Interviewer: A leucine sits beside an isoleucine on a helix of our target, a STAS domain-containing protein from Bacteroidota, marking a greasy patch with a polar rim.

The target sequence is: MQEFFKDKSAHVYYDATLDTLFLVYTGKVQNDQQFITINTAVLAAFTKLNTQKFVADIRKMGIISVASQNWVIANLLPGMVKHLKGKMLYHAQVVDPSEILSKVSANNIKDRSKQVATGFEVVQFSDEEKLKEYLKSVD

The starting minibinder, 82 residues long, is: MSEEELKRAFIEGLKRGILRRLRPKIEPDDEEMARRLDELVDELSEHLLNIPTTEEDIMEFVRQFIDFMEDLIRRRRAARRQ

The predicted pose of the binder on its target:
Amino acid sequence: MQEFFKDKSAHVYYDATLDTLFLVYTGKVQNDQQFITINTAVLAAFTKLNTQKFVADIRKMGIISVASQNWVIANLLPGMVKHLKGKMLYHAQVVDPSEILSKVSANNIKDRSKQVATGFEVVQFSDEEKLKEYLKSVD
Amino acid sequence: MSEEELKRAFIEGLKRGILRRLRPKIEPDDEEMARRLDELVDELSEHLLNIPTTEEDIMEFVRQFIDFMEDLIRRRRAARRQ
């Protein structure tokens, strides 16, 4: 495990076994500046790696603003796609089915992400074993 | 009327509008979903009252919430018929 960023709300690390960059929220995001700081670190980490796989575990993220959602669509995902130079980005979200309000933001990001690159789609999981199966399937 | 009172009145109006739109979509005998909707709308309104945000962002998030809930209710109705 190679750690890239950690604060009170998020942990960003690379898992070599899964060949995946993980963003794991461990607490609610307090404001747009914190969200952007975390996700700027995610993009910086992704560009230092050779992986095509990015997982955001948003089960504890809480509600994020429309401005934060817009930042993901305008900056994070296009930046990752640019770094891959034509290779597919494999992006998954881990969601908690009982956290309805955080899922509202996640689904809006998923729906809007379809326009980031041809054939690109964010995949959602609530089952960690199915997530691992997915990550191995796109090797 | 204070700015806080105006915001509270605005949010209370949104709650009523959300419920007026969504509650009729729930099956009459689905008391669990009706209770859950009331809880979610209360949780949403409390969140919106406690964050510094614009009216434009509030309205957009409410639209996202309504779209999400309409799909959820639709899927729940289908699942209950199996």

How do they meet?

Designer: That leucine is the target's Leu101, and the binder lays its second and third helices over the patch around it. All the structures and binding effects I describe are computed predictions, with no laboratory measurement behind them. Each mutant is compared with the template, meaning the best design so far.

Interviewer: What happens on changing the binder's glutamate 55 to arginine?

Designer: Predicted affinity rises, and this mutant becomes the template. Neither side chain at this third-helix position keeps a steady hold on the target, so the benefit is probably indirect. Nearby, binder Asp57 now rests against target Val66 and hydrogen-bonds to its backbone. Binder Glu43 also comes close to the similarly charged target Glu99, a possible cost.

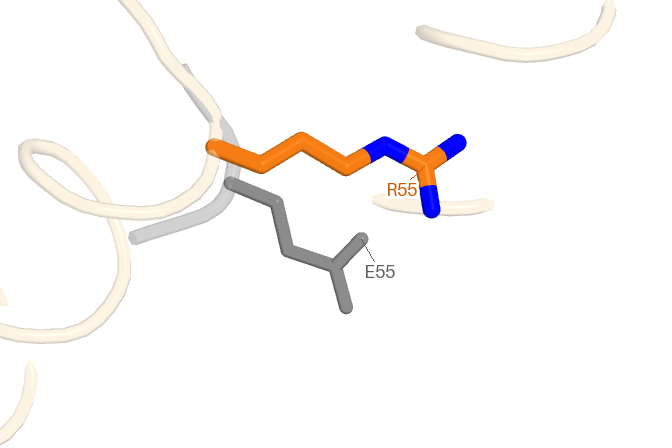
Glutamate 55 to arginine, with the old side chain gray and the new one orange; target residues, blue in close-ups, are too distant to appear here. Only one of the repeated predictions is pictured each time, with dashes for its possible hydrogen bonds; some don't hold up in repeat predictions, and the text doesn't count them.

Interviewer: And phenylalanine 68 to methionine, farther along that helix?

Designer: It scores far below the template. The phenylalanine ring lies against target Ile100, Lys103, Val104 and Asn107, whereas with methionine the binder cannot be placed reliably. A flexible chain seems a poor substitute for a broad, rigid ring, even though both are hydrophobic.

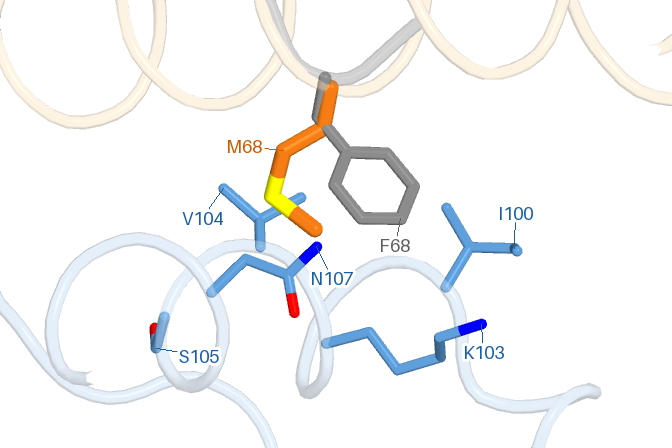
Phenylalanine 68 to methionine, laid onto the earlier pose beside target Ile100, Lys103, Val104 and Asn107.

Interviewer: What about glutamate 60 to leucine?

Designer: That is predicted to be harmful. Both residues touch target Val66 from the third helix. Leucine might look the more natural partner for a valine, and the contacts do not explain why it does worse.

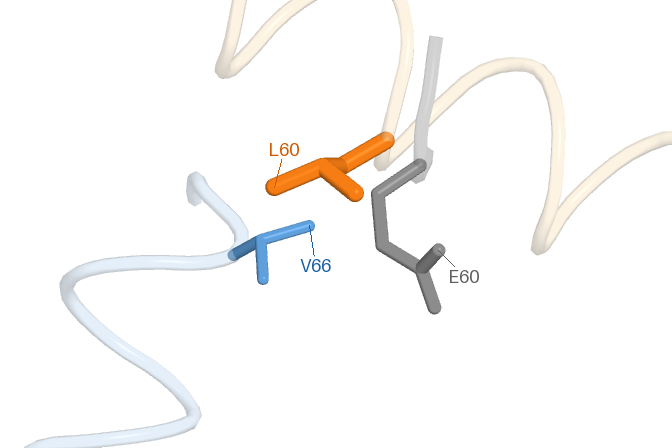
Glutamate 60 to leucine, beside target Val66.

Interviewer: How does phenylalanine 61 to arginine fare?

Designer: Predicted affinity falls sharply. From the third helix, the ring bridges target Ile63 and Val104. Arginine meets target Ser65 instead, and binder Asp57 loses a hydrogen bond to the backbone of target Ala67. The likely trouble is that a charged group cannot replace the nonpolar bridge between the target's loop and helix.

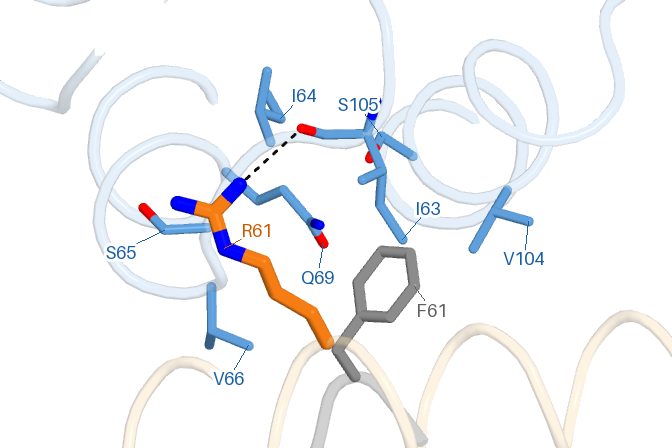
Phenylalanine 61 to arginine, with target residues including Ile63, Ser65 and Val104.

Interviewer: On the second helix, what does leucine 40 to glutamine do?

Designer: The calculation strongly disfavors it. Leucine touches target Ile100 and Leu101, while glutamine keeps only Ile100. Binder Arg36 gains contact with that isoleucine, but binder Asp57 loses its hold on target Val66 and Ala67. A polar amide on this greasy surface may unsettle distant parts of the interface.

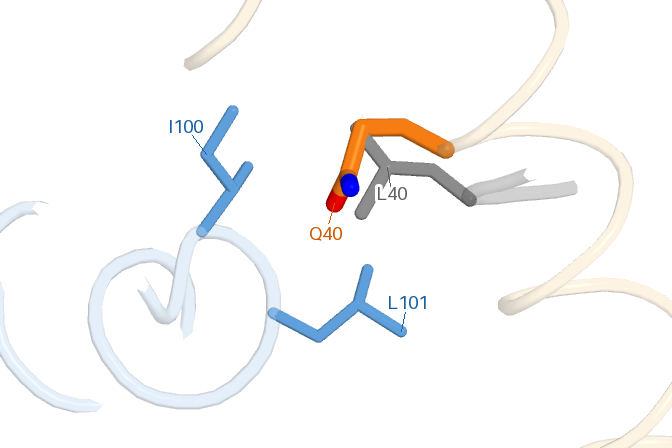
Leucine 40 to glutamine, beside target Ile100 and Leu101.

Interviewer: Suppose we change aspartate 57 to methionine.

Designer: The mutant scores below the template. Aspartate hydrogen-bonds to the backbone of target Val66 and Ala67, as suits a carboxylate facing backbone NH groups at the start of a helix. Methionine still touches Val66 but makes neither bond. That loss apparently outweighs any relief from binder Glu43 no longer lying near target Glu99.

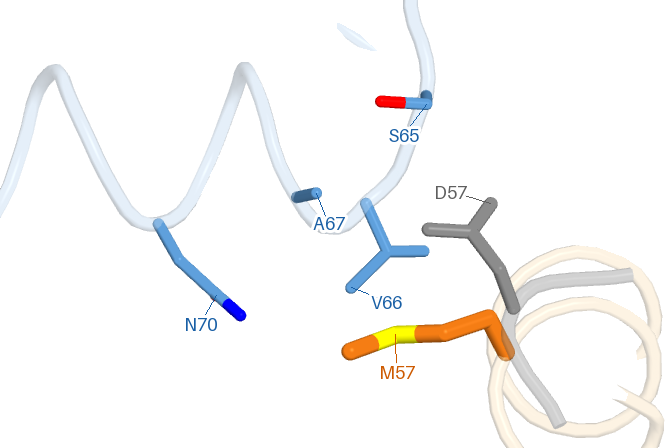
Aspartate 57 to methionine, with target Ser65, Val66, Ala67 and Asn70.

Interviewer: What comes of phenylalanine 65 to lysine?

Designer: It is predicted to be very harmful. This third-helix ring normally covers target Leu101, and the lysine mutant has no dependable binding arrangement. Burying a charge against a leucine is presumably too costly.

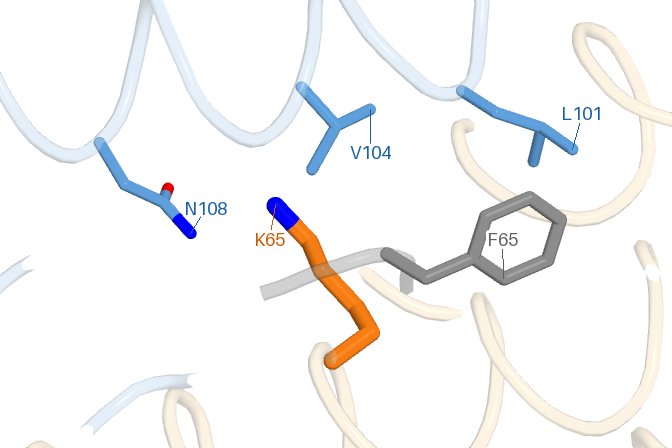
Phenylalanine 65 to lysine, with target Leu101, Val104 and Asn108.

Interviewer: And aspartate 57 to histidine?

Designer: Predicted affinity falls. Histidine lies against target Val66 and Ala67, but the aspartate's hydrogen bonds to their backbone are gone. Together with the methionine mutant, this suggests that filling the space is worth less than satisfying those backbone groups.

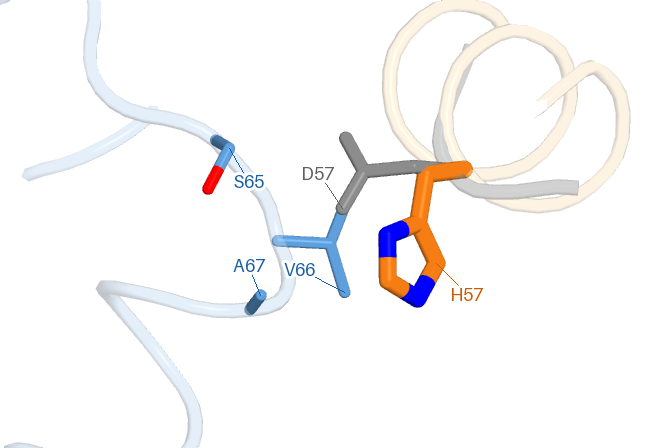
Aspartate 57 to histidine, beside target Ser65, Val66 and Ala67.

Interviewer: How about phenylalanine 68 to valine?

Designer: That replacement is heavily disfavored by the calculation, which finds no trustworthy placement for the binder. Valine is probably too short to cover the stretch from target Ile100 to Asn107 as the ring does. Its branching close to the backbone also suits a helix poorly.

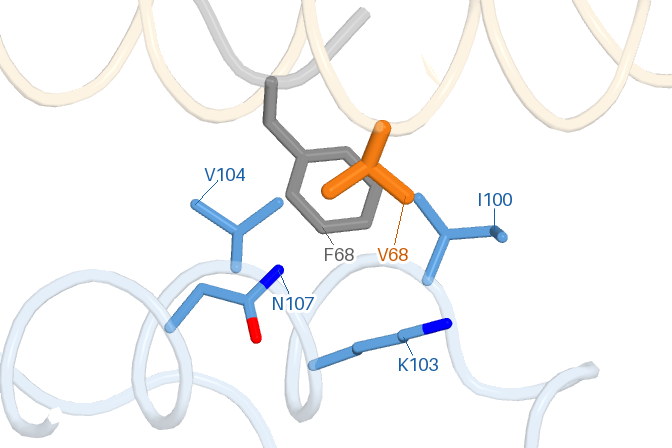
Phenylalanine 68 to valine, with target Ile100, Lys103, Val104 and Asn107.

Interviewer: What is the result of leucine 44 to glutamine?

Designer: It scores far below the template. Binder Leu44 reaches from the second helix to target Leu101, and with glutamine the docking becomes uncertain. The side chains are roughly comparable in size, which points to polarity as the problem.

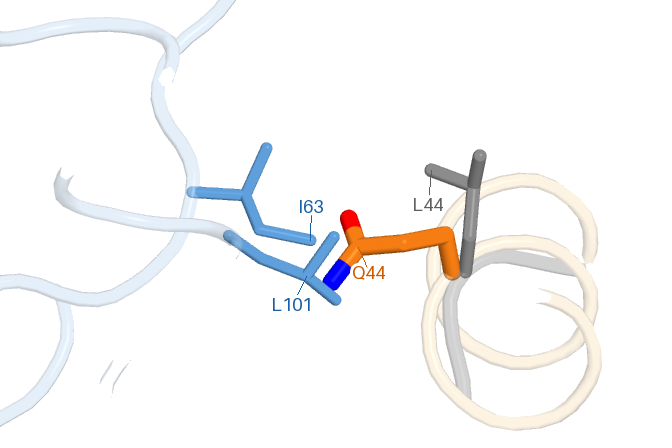
Leucine 44 to glutamine, laid onto the earlier pose near target Ile63 and Leu101.

Interviewer: Take glutamine 64 to tryptophan. What happens?

Designer: Predicted affinity drops steeply. This third-helix glutamine hydrogen-bonds to target Gln69 and rests against target Asn108. Tryptophan leaves the complex without a convincing arrangement, perhaps because its bulky rings neither fit this polar edge nor reproduce the amide's bond.

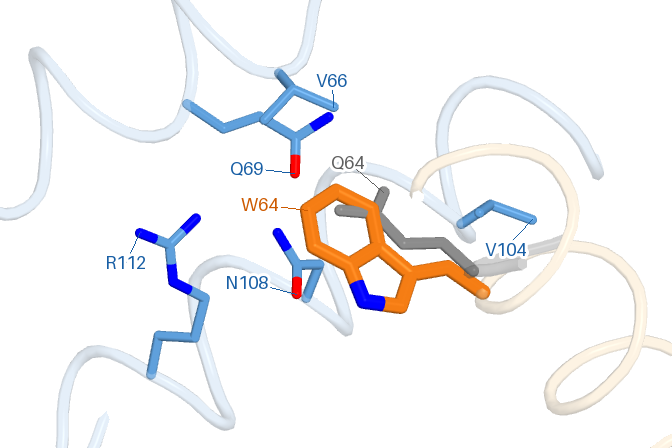
Glutamine 64 to tryptophan, with target residues including Val66, Gln69 and Asn108.

Interviewer: And glutamine 64 to tyrosine?

Designer: It is predicted to be harmful, though less so than tryptophan. Tyrosine keeps the contact with target Asn108 and adds one with Val66, but gives up the hydrogen bond to Gln69. The smaller ring seems easier to accommodate, yet its packing apparently does not repay the lost bond.

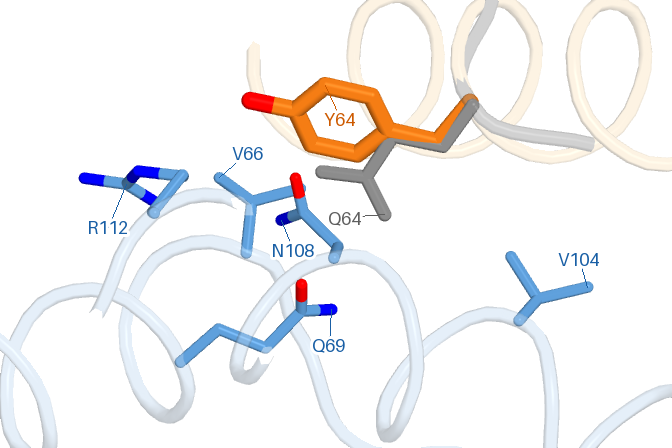
Glutamine 64 to tyrosine, with target residues including Val66, Gln69 and Asn108.

Interviewer: In the loop between those binder helices, what does isoleucine 51 to leucine do?

Designer: It scores above the template and is carried forward alongside Arg55. Isoleucine has no lasting contact with the target, whereas leucine reaches target Ser65. Binder Pro52 also meets target Asn31, and binder His47 now touches and hydrogen-bonds to target Lys28. Moving the side chain's branch point may let this whole region settle closer.

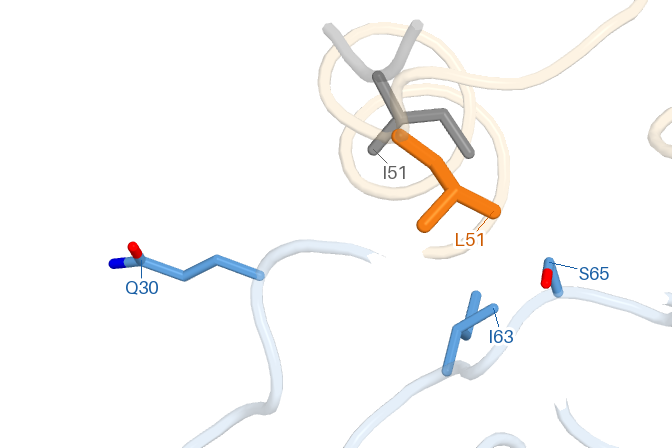
Isoleucine 51 to leucine, beside target Gln30, Ile63 and Ser65.

Interviewer: On that template, how does phenylalanine 68 to leucine fare?

Designer: The calculation strongly disfavors it. The ring's fit against target Ile100, Lys103, Val104 and Asn107 gives way to an unreliable placement of the binder. With methionine and valine behaving alike, hydrophobicity alone looks insufficient here, and the flat aromatic surface probably matters.

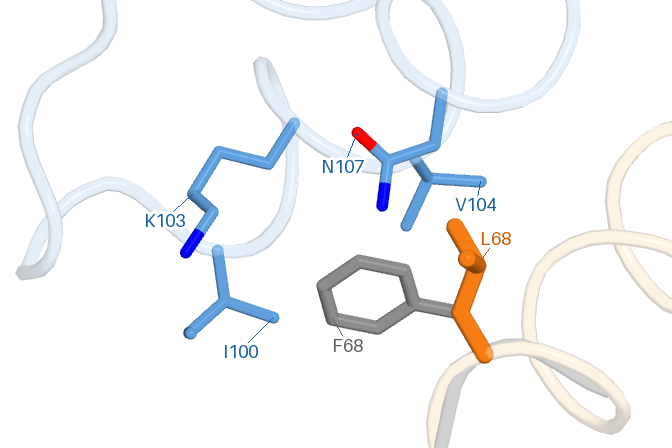
Phenylalanine 68 to leucine, laid onto the earlier pose beside target Ile100, Lys103, Val104 and Asn107.

Interviewer: What about leucine 44 to asparagine?

Designer: Predicted affinity falls a long way. Asparagine still touches target Leu101, but binder Arg36 loses its hydrogen bond to the backbone of target Ser98, and binder His47 lets go of target Lys28. As with glutamine, an amide appears to be a poor partner for the target's leucine, even when contact survives.

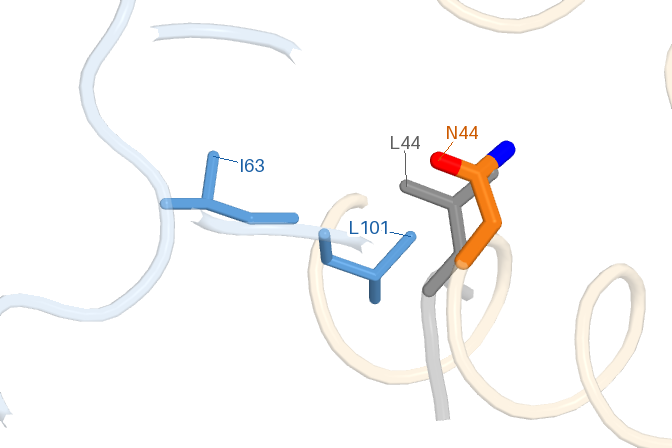
Leucine 44 to asparagine, near target Ile63 and Leu101.

Interviewer: And histidine 47 to asparagine?

Designer: This is predicted to be helpful, and it joins the template. From the second helix, asparagine preserves histidine's hydrogen bond to target Lys28 and its contact with target Ile63. It no longer presses against the lysine, and binder Gln64 loses a hydrogen bond to target Asn108. A compact amide may serve the lysine more comfortably, but the contacts alone do not account for the gain.

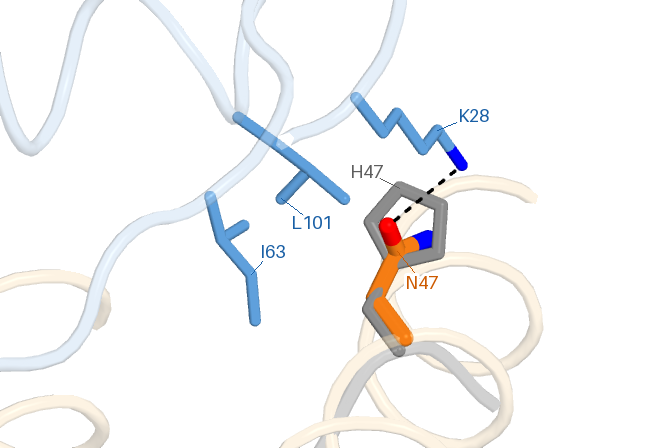
Histidine 47 to asparagine, with target Lys28, Ile63 and Leu101.

Interviewer: What does phenylalanine 65 to glutamate do?

Designer: It scores far below the template. The ring that covers target Leu101 is gone, and no credible binding arrangement emerges. Since lysine fares similarly, the likely cause is trading a large nonpolar group for a charge of either sign.

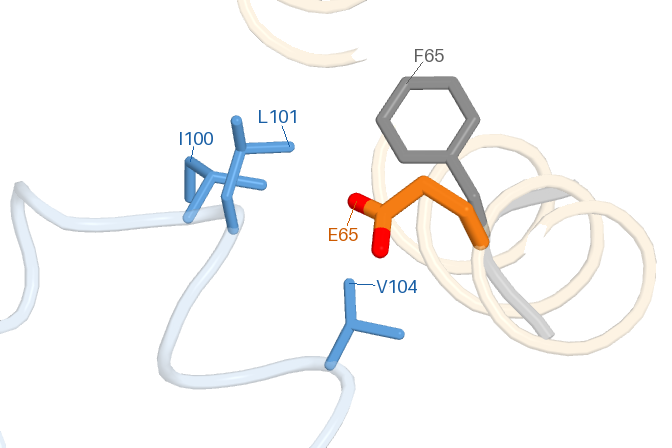
Phenylalanine 65 to glutamate, laid onto the earlier pose beside target Ile100, Leu101 and Val104.

Interviewer: Which design comes out best overall?

Designer: The one combining glutamate 55 to arginine, isoleucine 51 to leucine and histidine 47 to asparagine. It scores far above the starting design, and its interface is predicted with confidence.

Its sequence is: MSEEELKRAFIEGLKRGILRRLRPKIEPDDEEMARRLDELVDELSENLLNLPTTREDIMEFVRQFIDFMEDLIRRRRAARRQ

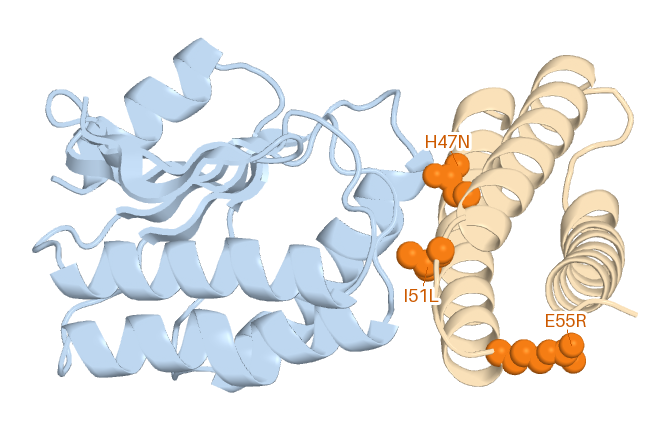
The whole final complex, with the target pale blue, the binder pale orange and the side chains that differ from the start as orange spheres.

Interviewer: So what does this target want from a binder?

Designer: The predictions favor a hydrophobic center with well-matched shapes. Binder Phe61 bridges target Ile63 and Val104, binder Phe65 covers target Leu101, and binder Phe68 spreads across target Ile100, Lys103, Val104 and Asn107. The binder's Leu40 and Leu44 complete the cover over target Ile100 and Leu101.

Around that center, they favor polar side chains that reach specific partners: binder Asp57 for the backbone of target Val66 and Ala67, binder Gln64 for target Gln69, and binder Asn47 for target Lys28. They also prefer leucine at binder position 51, against target Ile63 and Ser65, and arginine at 55, which seems to act indirectly.

They disfavor charges at binder positions 61 and 65, amides at 40 and 44, and smaller nonaromatic side chains at 68. At the rim, they argue against trading the hydrogen bonds of 57 and 64 for bulk, or replacing the binder's Glu60 with leucine merely because it faces a valine.